The site on BH2864, a protein from Halalkalibacterium halodurans, poses a problem of mixed chemistry. Its helices and loops present leucines and aromatic rings among glutamines, a histidine and basic side chains, so a binder must cover greasy surface while accommodating polar neighbours.

Target sequence: MYVTLKELSDYLELPEAYLENQIQAGHVKAYFIDGTYVVNQASFAWYKEQLDKKREESRREEQELPEDWDAKDED

Starting minibinder, 74 residues in three helices: SMSIIDQIMFLTFLTRQAANNGATENQVNSLISQVESLMKKAPKKKRKKLRSLKKMLLKIRRKVRRKKKKKKKQ

Structure prediction before any mutation:
């Protein structure tokens, strides 16, 4: 499923500028159509799943403060 | 702006793609530069992960350079 750069940014919750830089560096395959980049969202499905898991872990561990967090090794 | 965690996860994803699908030397060097830049900003705890990513990228770069060297000899 192909989406615009803006749609990918909304999907991953990552800045457009960051994703655009990765496209320009050749790390993200994209097509330039009608003045915008179009990318295959399916290429990010595994990454999105990992990202959602990590963001949920962070929310659940709300005590992720700098003071004593580094003393723990596990989730 | 993008969190350190989000950046580490994206670079991990790109590194896996480079290992699995192949990459040019320029692409690998670009990834190494991004990892090094992030290490300057990251807390000490996160630098261990970033060093691991850099190690993987350096291994990939050695492979790419060996292939280029063999091509030139042929």
């Amino acid at each position: 499923m192909y989406v615009t750069l803006k749609e990918l940014s909304d999907y991953l919750e990552l800045p457009e500028a960051y994703l655009e830089n990765q496209i320009q560096a050749g790390h993200v395959k994209a097509y330039f159509i009608d003045g915008t980049y179009v990318v295959n969202q399916a290429s990010f499905a595994w990454y999105k799943e990992q990202l959602d898991k990590k963001r949920e872990e962070s929310r659940r561990e709300e005590q992720e403060l700098p003071e004593d967090w580094d003393a723990k090794d596990e989730d | 702006s993008m969190s350190i965690i989000d950046q580490i996860m994206f670079l991990t994803f790109l590194t896996r793609q480079a290992a699995n699908n192949g990459a040019t030397e320029n692409q690998v060097n670009s990834l190494i530069s991004q990892v090094e830049s992030l290490m300057k900003k990251a807390p000490k705890k996160k630098r261990k992960k970033l060093r691991s990513l850099k190690k993987m990228l350096l291994k990939i770069r050695r492979k790419v350079r060996r292939k280029k060297k063999k091509k030139k000899k042929q």

Nothing here has been assayed; all structures and effects on binding are a model's predictions. Each variant is made from the baseline, the best design so far.

## Variant 1: Phe10Tyr/Lys45Phe

Binder Phe10, on helix 1, nestles among target Leu14, Tyr18, Leu19, Gln22, Val28, Phe44 and Tyr47; binder Lys45, on helix 3, has no regular partner. Under these mutations, predicted binding is far worse. No reliable pose emerges. The added hydroxyl may suit this largely nonpolar pocket poorly, though its effect is not isolated.

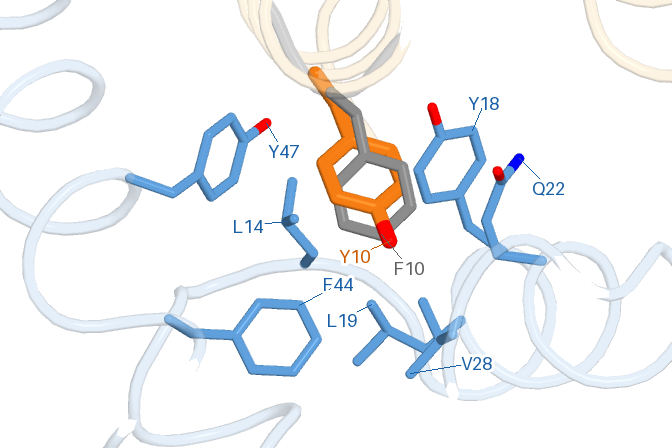
Phe10Tyr near target Tyr18, Phe44 and Tyr47, with the old side chain gray, the new one orange and target residues blue. Dashes in these pictures mark polar contacts in a single prediction; the discussion ignores those that don't recur across predictions.

## Variant 2: Phe10Ser/Lys45His

The same binder positions change, one in the pocket and one outside the interface. The predicted verdict is that binding worsens. Ser10 touches and hydrogen-bonds to target Tyr18, its backbone bonds to target Tyr47, and binder Leu14 gains contact with target Gln22. These interactions may partly offset losing the ring.

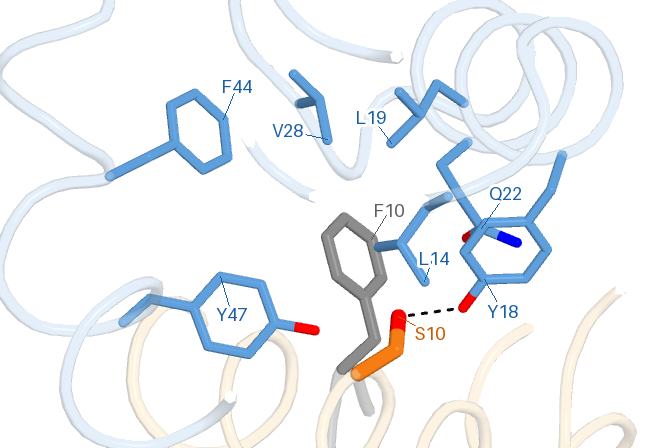
Phe10Ser with target Tyr18, Gln22 and Tyr47.

## Variant 3: Phe10Tyr/Phe13Leu

Binder Phe13 lies a turn beyond Phe10, and both rings meet target Phe44 and Tyr47. There is reason to expect much weaker binding from this pair. The model cannot place the binder with confidence. Altering both rings plausibly disrupts an aromatic cluster spanning the interface.

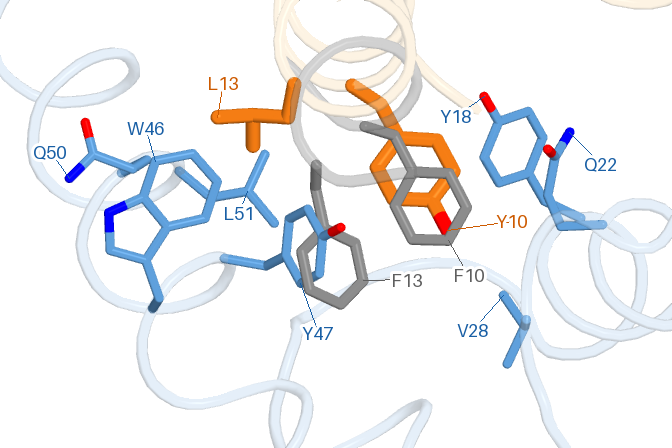
Phe10Tyr/Phe13Leu with target Tyr18, Trp46 and Tyr47.

## Variant 4: Ser1Val/Phe13Gly/Gln34Ser

In the binder, Ser1 grazes target Pro15, Phe13 rests on target Phe44 and Tyr47, and Gln34 on helix 2 hydrogen-bonds to target Gln22. With these mutations, computed binding comes out far weaker than the baseline's. The pose is uncertain. Glycine removes a ring and tends to loosen helices, while serine shortens a polar reach; either could contribute.

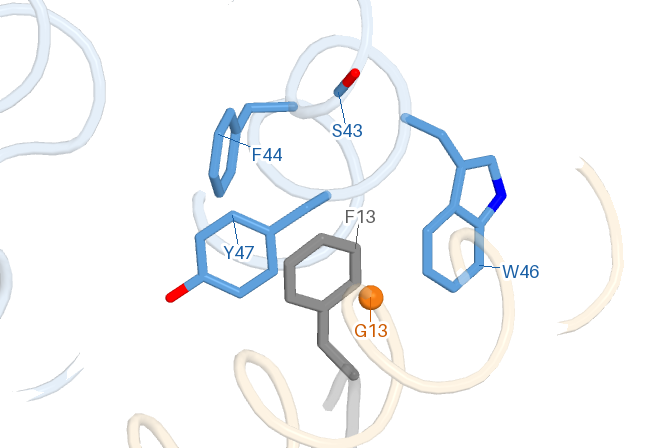
Phe13Gly with target Phe44, Trp46 and Tyr47.

## Variant 5: Ile5Leu/Thr15Ile/Arg16Glu

Along binder helix 1, Ile5 leans on target Lys54, Thr15 has no lasting contact, and Arg16 lies against target Trp46. The binder carrying these mutations is predicted to outperform the baseline by a wide margin, and all three are carried forward.

Leu5 reaches target Lys54 and Arg55, while Ile15 and Glu16 have no consistent partners. Leucine may fit the hydrocarbon stems of those basic residues better, and glutamate may ease repulsion within this lysine-rich binder. No single mutation can be credited.

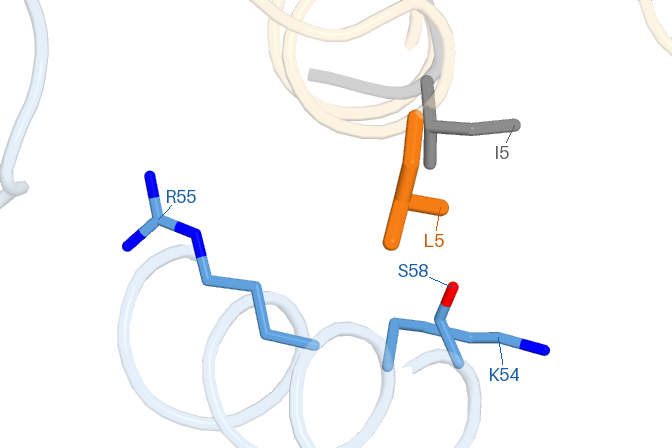
Ile5Leu with target Lys54, Arg55 and Ser58.

## Variant 6: Phe10Tyr/Leu14Phe/Leu31Gly

Binder Phe10 occupies the pocket, binder Leu14 now touches target Gln22 and His27, and Leu31 on helix 2 also meets that histidine. Under this combination, modelled binding is much worse. No dependable pose is found. Crowding on helix 1 and lost support from helix 2 are both possible causes.

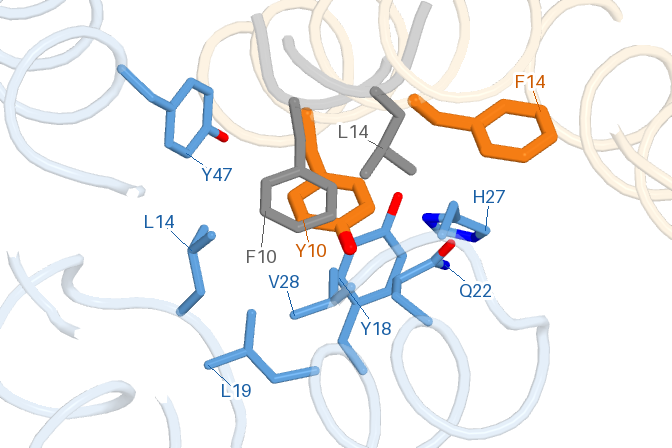
Phe10Tyr/Leu14Phe with target Tyr18, Gln22 and His27.

## Variant 7: Leu14Phe/Gln34Ala

Binder Leu14 sits against target Gln22 and His27, and binder Gln34 hydrogen-bonds to the same glutamine. The computed verdict is sharply worsened binding. The binder's placement is unresolved. Alanine cannot make that side-chain bond, and phenylalanine may be too bulky here.

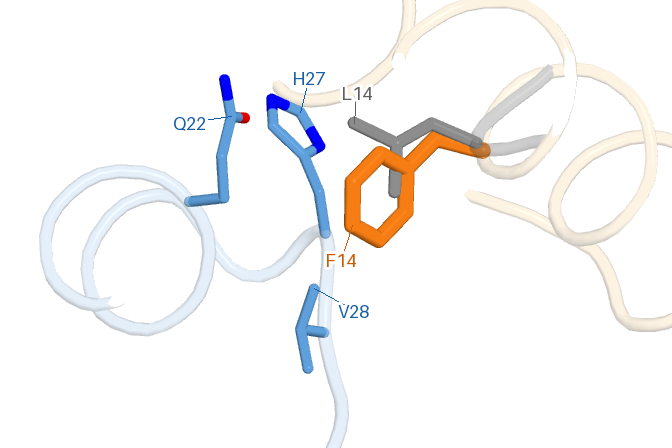
Leu14Phe laid onto the earlier design's pose, with target Gln22, His27 and Val28.

## Variant 8: Met9Asn/Leu14Gln/Leu31Ile

Binder Met9 lies across target Gln50, Leu51 and Lys54, while binder Leu14 and Leu31 share target His27. These mutations are expected to make binding far weaker. There is no trustworthy pose to inspect, but replacing two greasy interface residues with amides probably sacrifices hydrophobic burial.

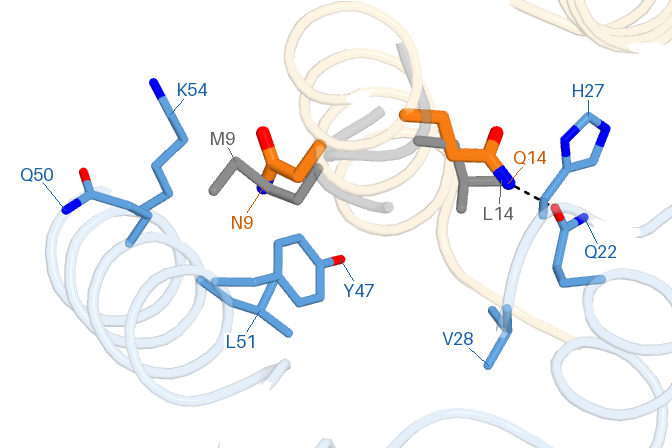
Met9Asn/Leu14Gln with target Gln22, His27, Leu51 and Lys54.

## Variant 9: Gln7Glu/Ser30Asp

Binder Gln7, on helix 1, has no persistent contact; Ser30, on helix 2, hydrogen-bonds to target His27. With this pair, predicted binding comes out stronger, and both mutations join the baseline.

Asp30 keeps the hydrogen bond and also presses against the histidine, while Glu7 just brushes target Tyr18. A carboxylate may be a better acceptor for the histidine ring, although the two mutations are not separated here.

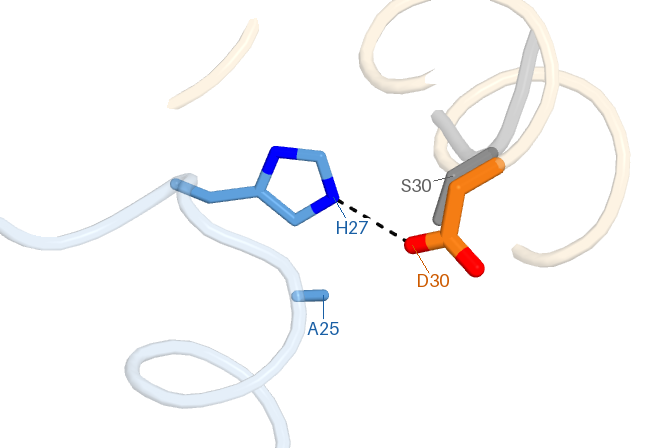
Ser30Asp with target Ala25 and His27.

## Variant 10: Asn20Gln/Lys46Tyr

Neither binder Asn20, on helix 1, nor Lys46, on helix 3, steadily engages the target in this baseline. The binder carrying both mutations outperforms the baseline in predicted binding and replaces it.

Neither new residue gains a partner, so contacts do not explain the improvement. Binder Lys46 lies near target Lys54 in the starting design, making reduced charge repulsion a tentative possibility.

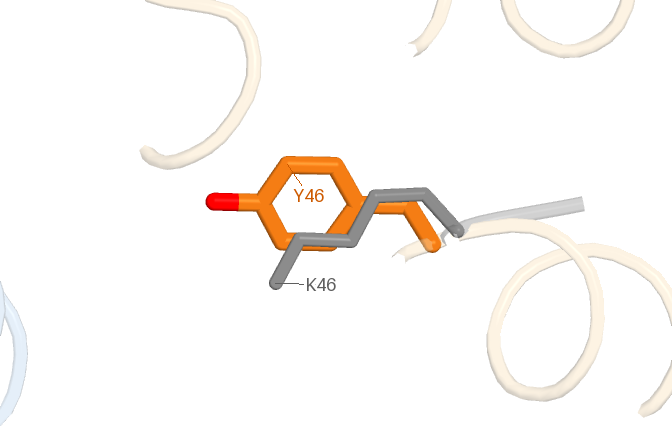
Lys46Tyr, with no target residue close enough to draw.

## Variant 11: Ser1Leu/Asp30Asn

Binder Ser1 skims target Pro15, and binder Asp30 both touches and hydrogen-bonds to target His27. Under these mutations, predicted binding is far worse. Leu1 has no stable contact, while Asn30 retains both interactions. With so little change in contacts, the lost negative charge is a reasonable suspect, though the terminal leucine may contribute.

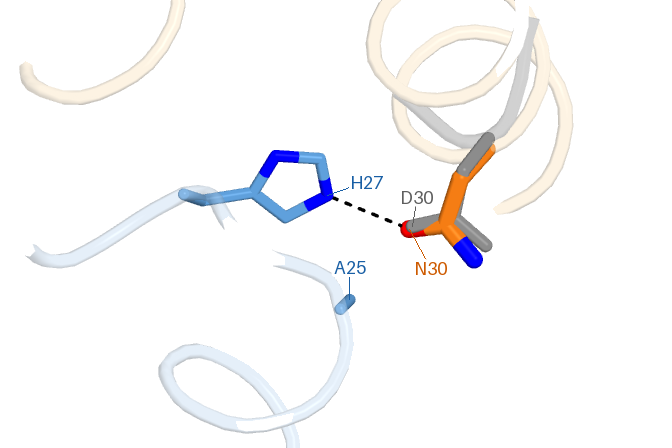
Asp30Asn with target Ala25 and His27.

## Variant 12: Leu5His/Gln27Pro

Binder Leu5 rests on target Lys54; Gln27, on binder helix 2, hydrogen-bonds to the backbone of target Gly26 and contacts neighbouring His27. The modelled verdict is greatly worsened binding.

His5 still meets the lysine, but Pro27 loses the bond and only grazes target Ala25 and His27. Packing shifts elsewhere too: binder Met9 trades target Lys54 for Tyr47, and binder Phe10 loses target Val28. Proline may distort helix 2 and reseat the binder.

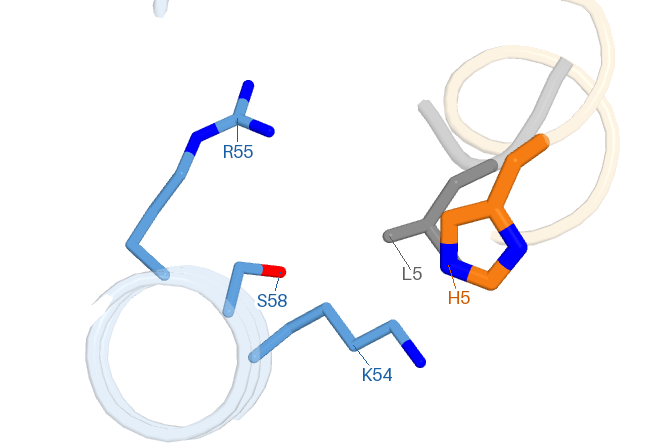
Leu5His with target Lys54, Arg55 and Ser58.

## Variant 13: Phe10Leu/Gln34Arg

Binder Phe10 fills the pocket, and binder Gln34 bonds to target Gln22. There is reason to expect far weaker binding after these mutations. Leu10 reaches only target Tyr18 and Tyr47, and Arg34 bonds to target Asn21 instead. Hydrophobicity without the ring's shape seems insufficient, though the redirected bond may also matter.

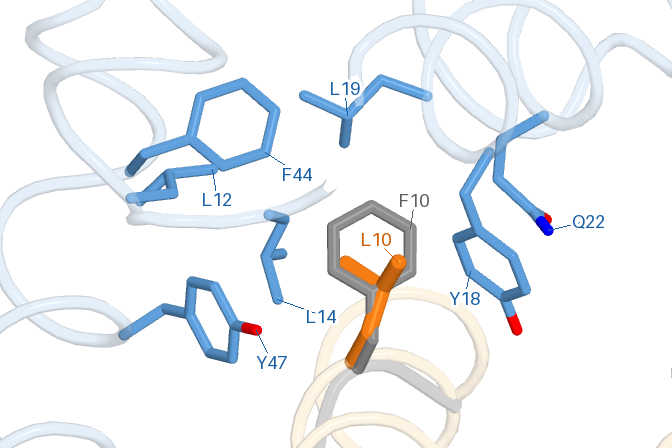
Phe10Leu with target Tyr18, Phe44 and Tyr47.

## Variant 14: Glu7Val/Phe10Glu

Binder Glu7 lightly touches target Tyr18, which also lines the pocket around binder Phe10. With these mutations, computed binding comes out much weaker than the baseline's. No convincing pose results. Burying a carboxylate among mostly nonpolar residues would probably be costly.

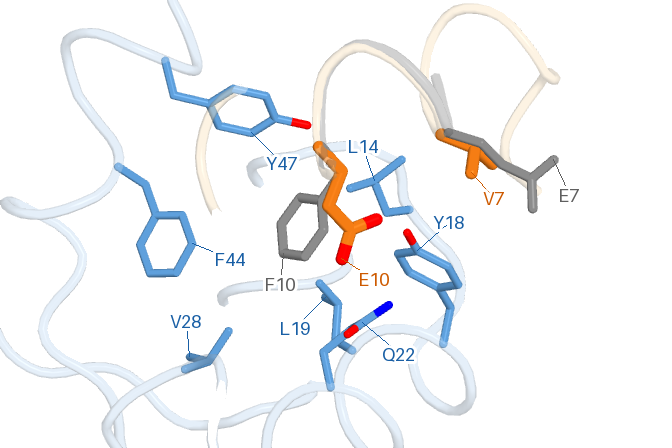
Glu7Val/Phe10Glu laid onto the earlier design's pose, with target Tyr18, Phe44 and Tyr47.

## Variant 15: Asp6Pro/Leu11Ile/Leu31Tyr

Binder Asp6 contacts target Leu14 and forms a salt bridge with target Arg55. Binder Leu11 brushes target Tyr18, and binder Leu31 meets target His27. This variant is predicted to underperform the baseline by a large margin.

Pro6 keeps the leucine contact without the bridge, Ile11 disengages, and Tyr31 adds a hydrogen bond to the histidine. Among other shifts, binder Met2 loses target Pro15 and Tyr18. The missing bridge and a disturbed start to helix 1 may outweigh the new bond.

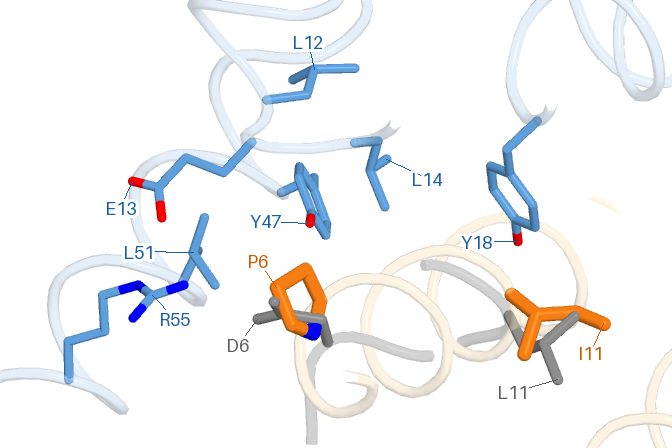
Asp6Pro/Leu11Ile with target Leu14, Tyr18 and Arg55.

## Variant 16: Ser1Tyr/Phe10Trp/Gln27Ser

In the binder, Ser1 grazes target Pro15, Phe10 sits in the pocket, and Gln27 bonds to the backbone of target Gly26. Under these mutations, modelled binding is much worse.

Tyr1 remains peripheral. Trp10 keeps most pocket contacts and hydrogen-bonds to target Gln22, but loses target Leu14. Binder Leu14 leaves that glutamine, and Ser27 bonds to target His27 instead of the backbone. The larger ring may fit awkwardly, and the lost backbone bond could add to the cost.

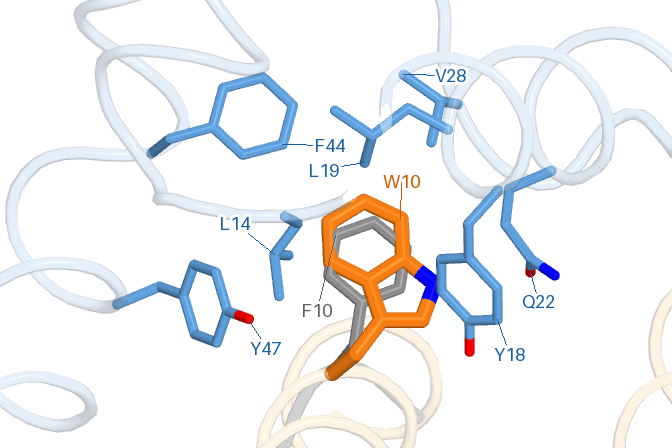
Phe10Trp with target Leu14, Gln22 and Tyr47.

## Variant 17: Phe10Met/Asp30Ser/Lys72Arg

Binder Phe10 spans the pocket, Asp30 engages target His27, and binder Lys72 on helix 3 has no regular partner. The predicted verdict is severely worsened binding. Met10 contacts only target Tyr18, Ser30 keeps the histidine bond without the packing, and Arg72 stays uninvolved. Thinner contact at both pocket and histidine is the likely cause.

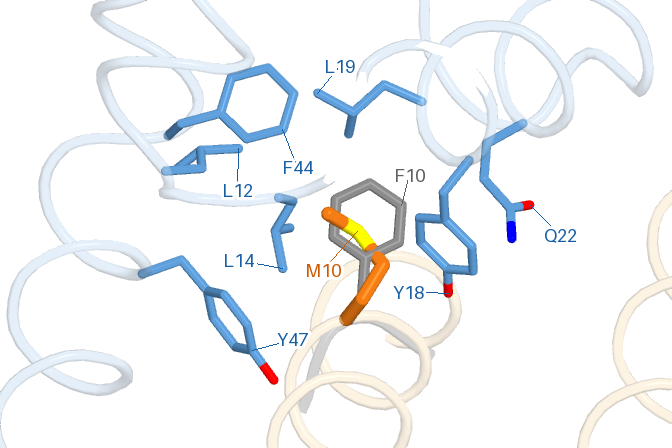
Phe10Met with target Tyr18, Phe44 and Tyr47.

## Variant 18: Phe10Met/Lys48Pro

The binder's pocket ring changes alongside Lys48, a helix 3 residue without lasting target contact. With this pair, predicted binding comes out far below the baseline's. Met10 reaches only target Tyr18 and Tyr47, and Pro48 finds no partner. Methionine again appears to fill the pocket poorly, although proline could also damage helix 3.

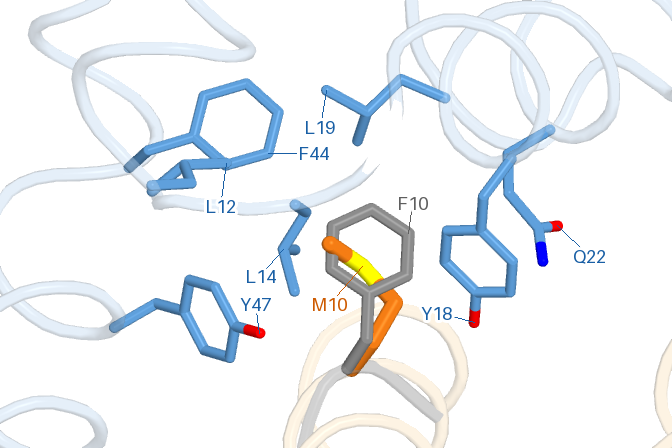
Phe10Met with target Tyr18, Leu19 and Tyr47.

## Variant 19: Asp6Asn/Phe10Tyr

Binder Asp6 touches target Leu14 and pairs with target Arg55, a turn from binder Phe10 in the pocket. These mutations are expected to make binding much weaker. Asn6 loses both interactions and merely skims target Tyr47 and Leu51. Tyr10 has a defined position this time but misses target Leu19 and Val28. The lost charge and a poorly accommodated hydroxyl may both contribute.

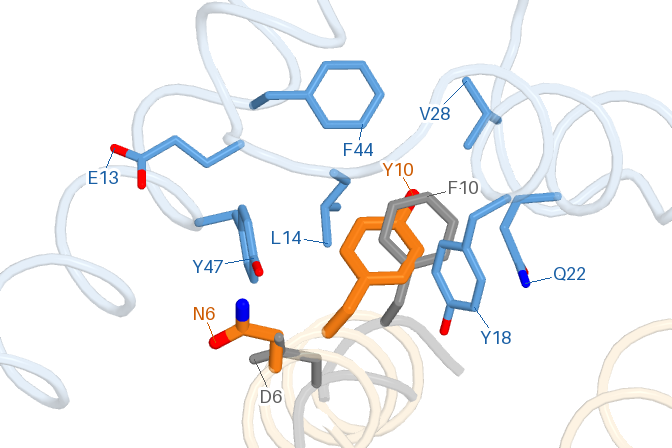
Asp6Asn/Phe10Tyr with target Leu14, Tyr18, Val28 and Tyr47.

## The best design and what the target favors

The best design is variant 10, which carries Ile5Leu/Gln7Glu/Thr15Ile/Arg16Glu/Asn20Gln/Ser30Asp/Lys46Tyr. It is predicted to bind far better than the start, with a confidently modelled interface.

Final sequence: SMSILDEIMFLTFLIEQAAQNGATENQVNDLISQVESLMKKAPKKYRKKLRSLKKMLLKIRRKVRRKKKKKKKQ

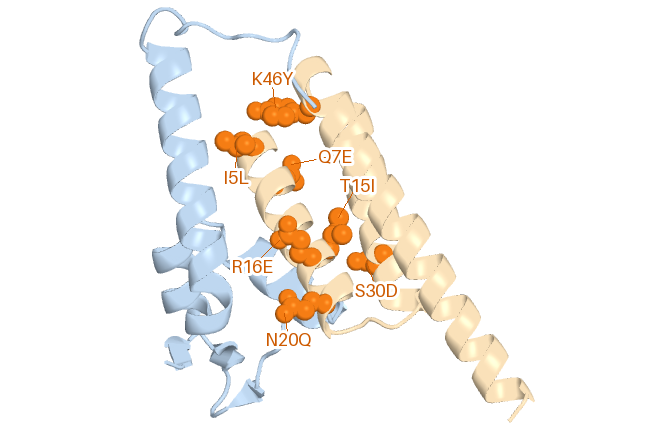
The final complex, with the target pale blue, the binder pale orange and side chains that differ from the start as orange spheres.

The predictions favor a hydrophobic face on binder helix 1, centred on Phe10. Every variant replacing that ring fares worse, though always alongside other mutations. Around it, the favored binder keeps aromatic Phe13 against target Phe44 and Tyr47, with nonpolar Met2, Leu5, Met9 and Leu14 covering the adjoining surface.

At the polar margins, the predictions favor acidic binder residues at Asp6, opposite target Arg55, and Asp30, which shares target His27 with binder Leu31. The amides of binder Gln27 and Gln34 supply hydrogen bonds to the target's Gly26 backbone and to its Gln22, respectively. Each improvement also lowers the binder's positive charge, a suggestive trend that no variant isolates. The predictions argue against resizing the pocket ring, making the hydrophobic face polar, neutralizing either aspartate, or putting proline or glycine into the helices.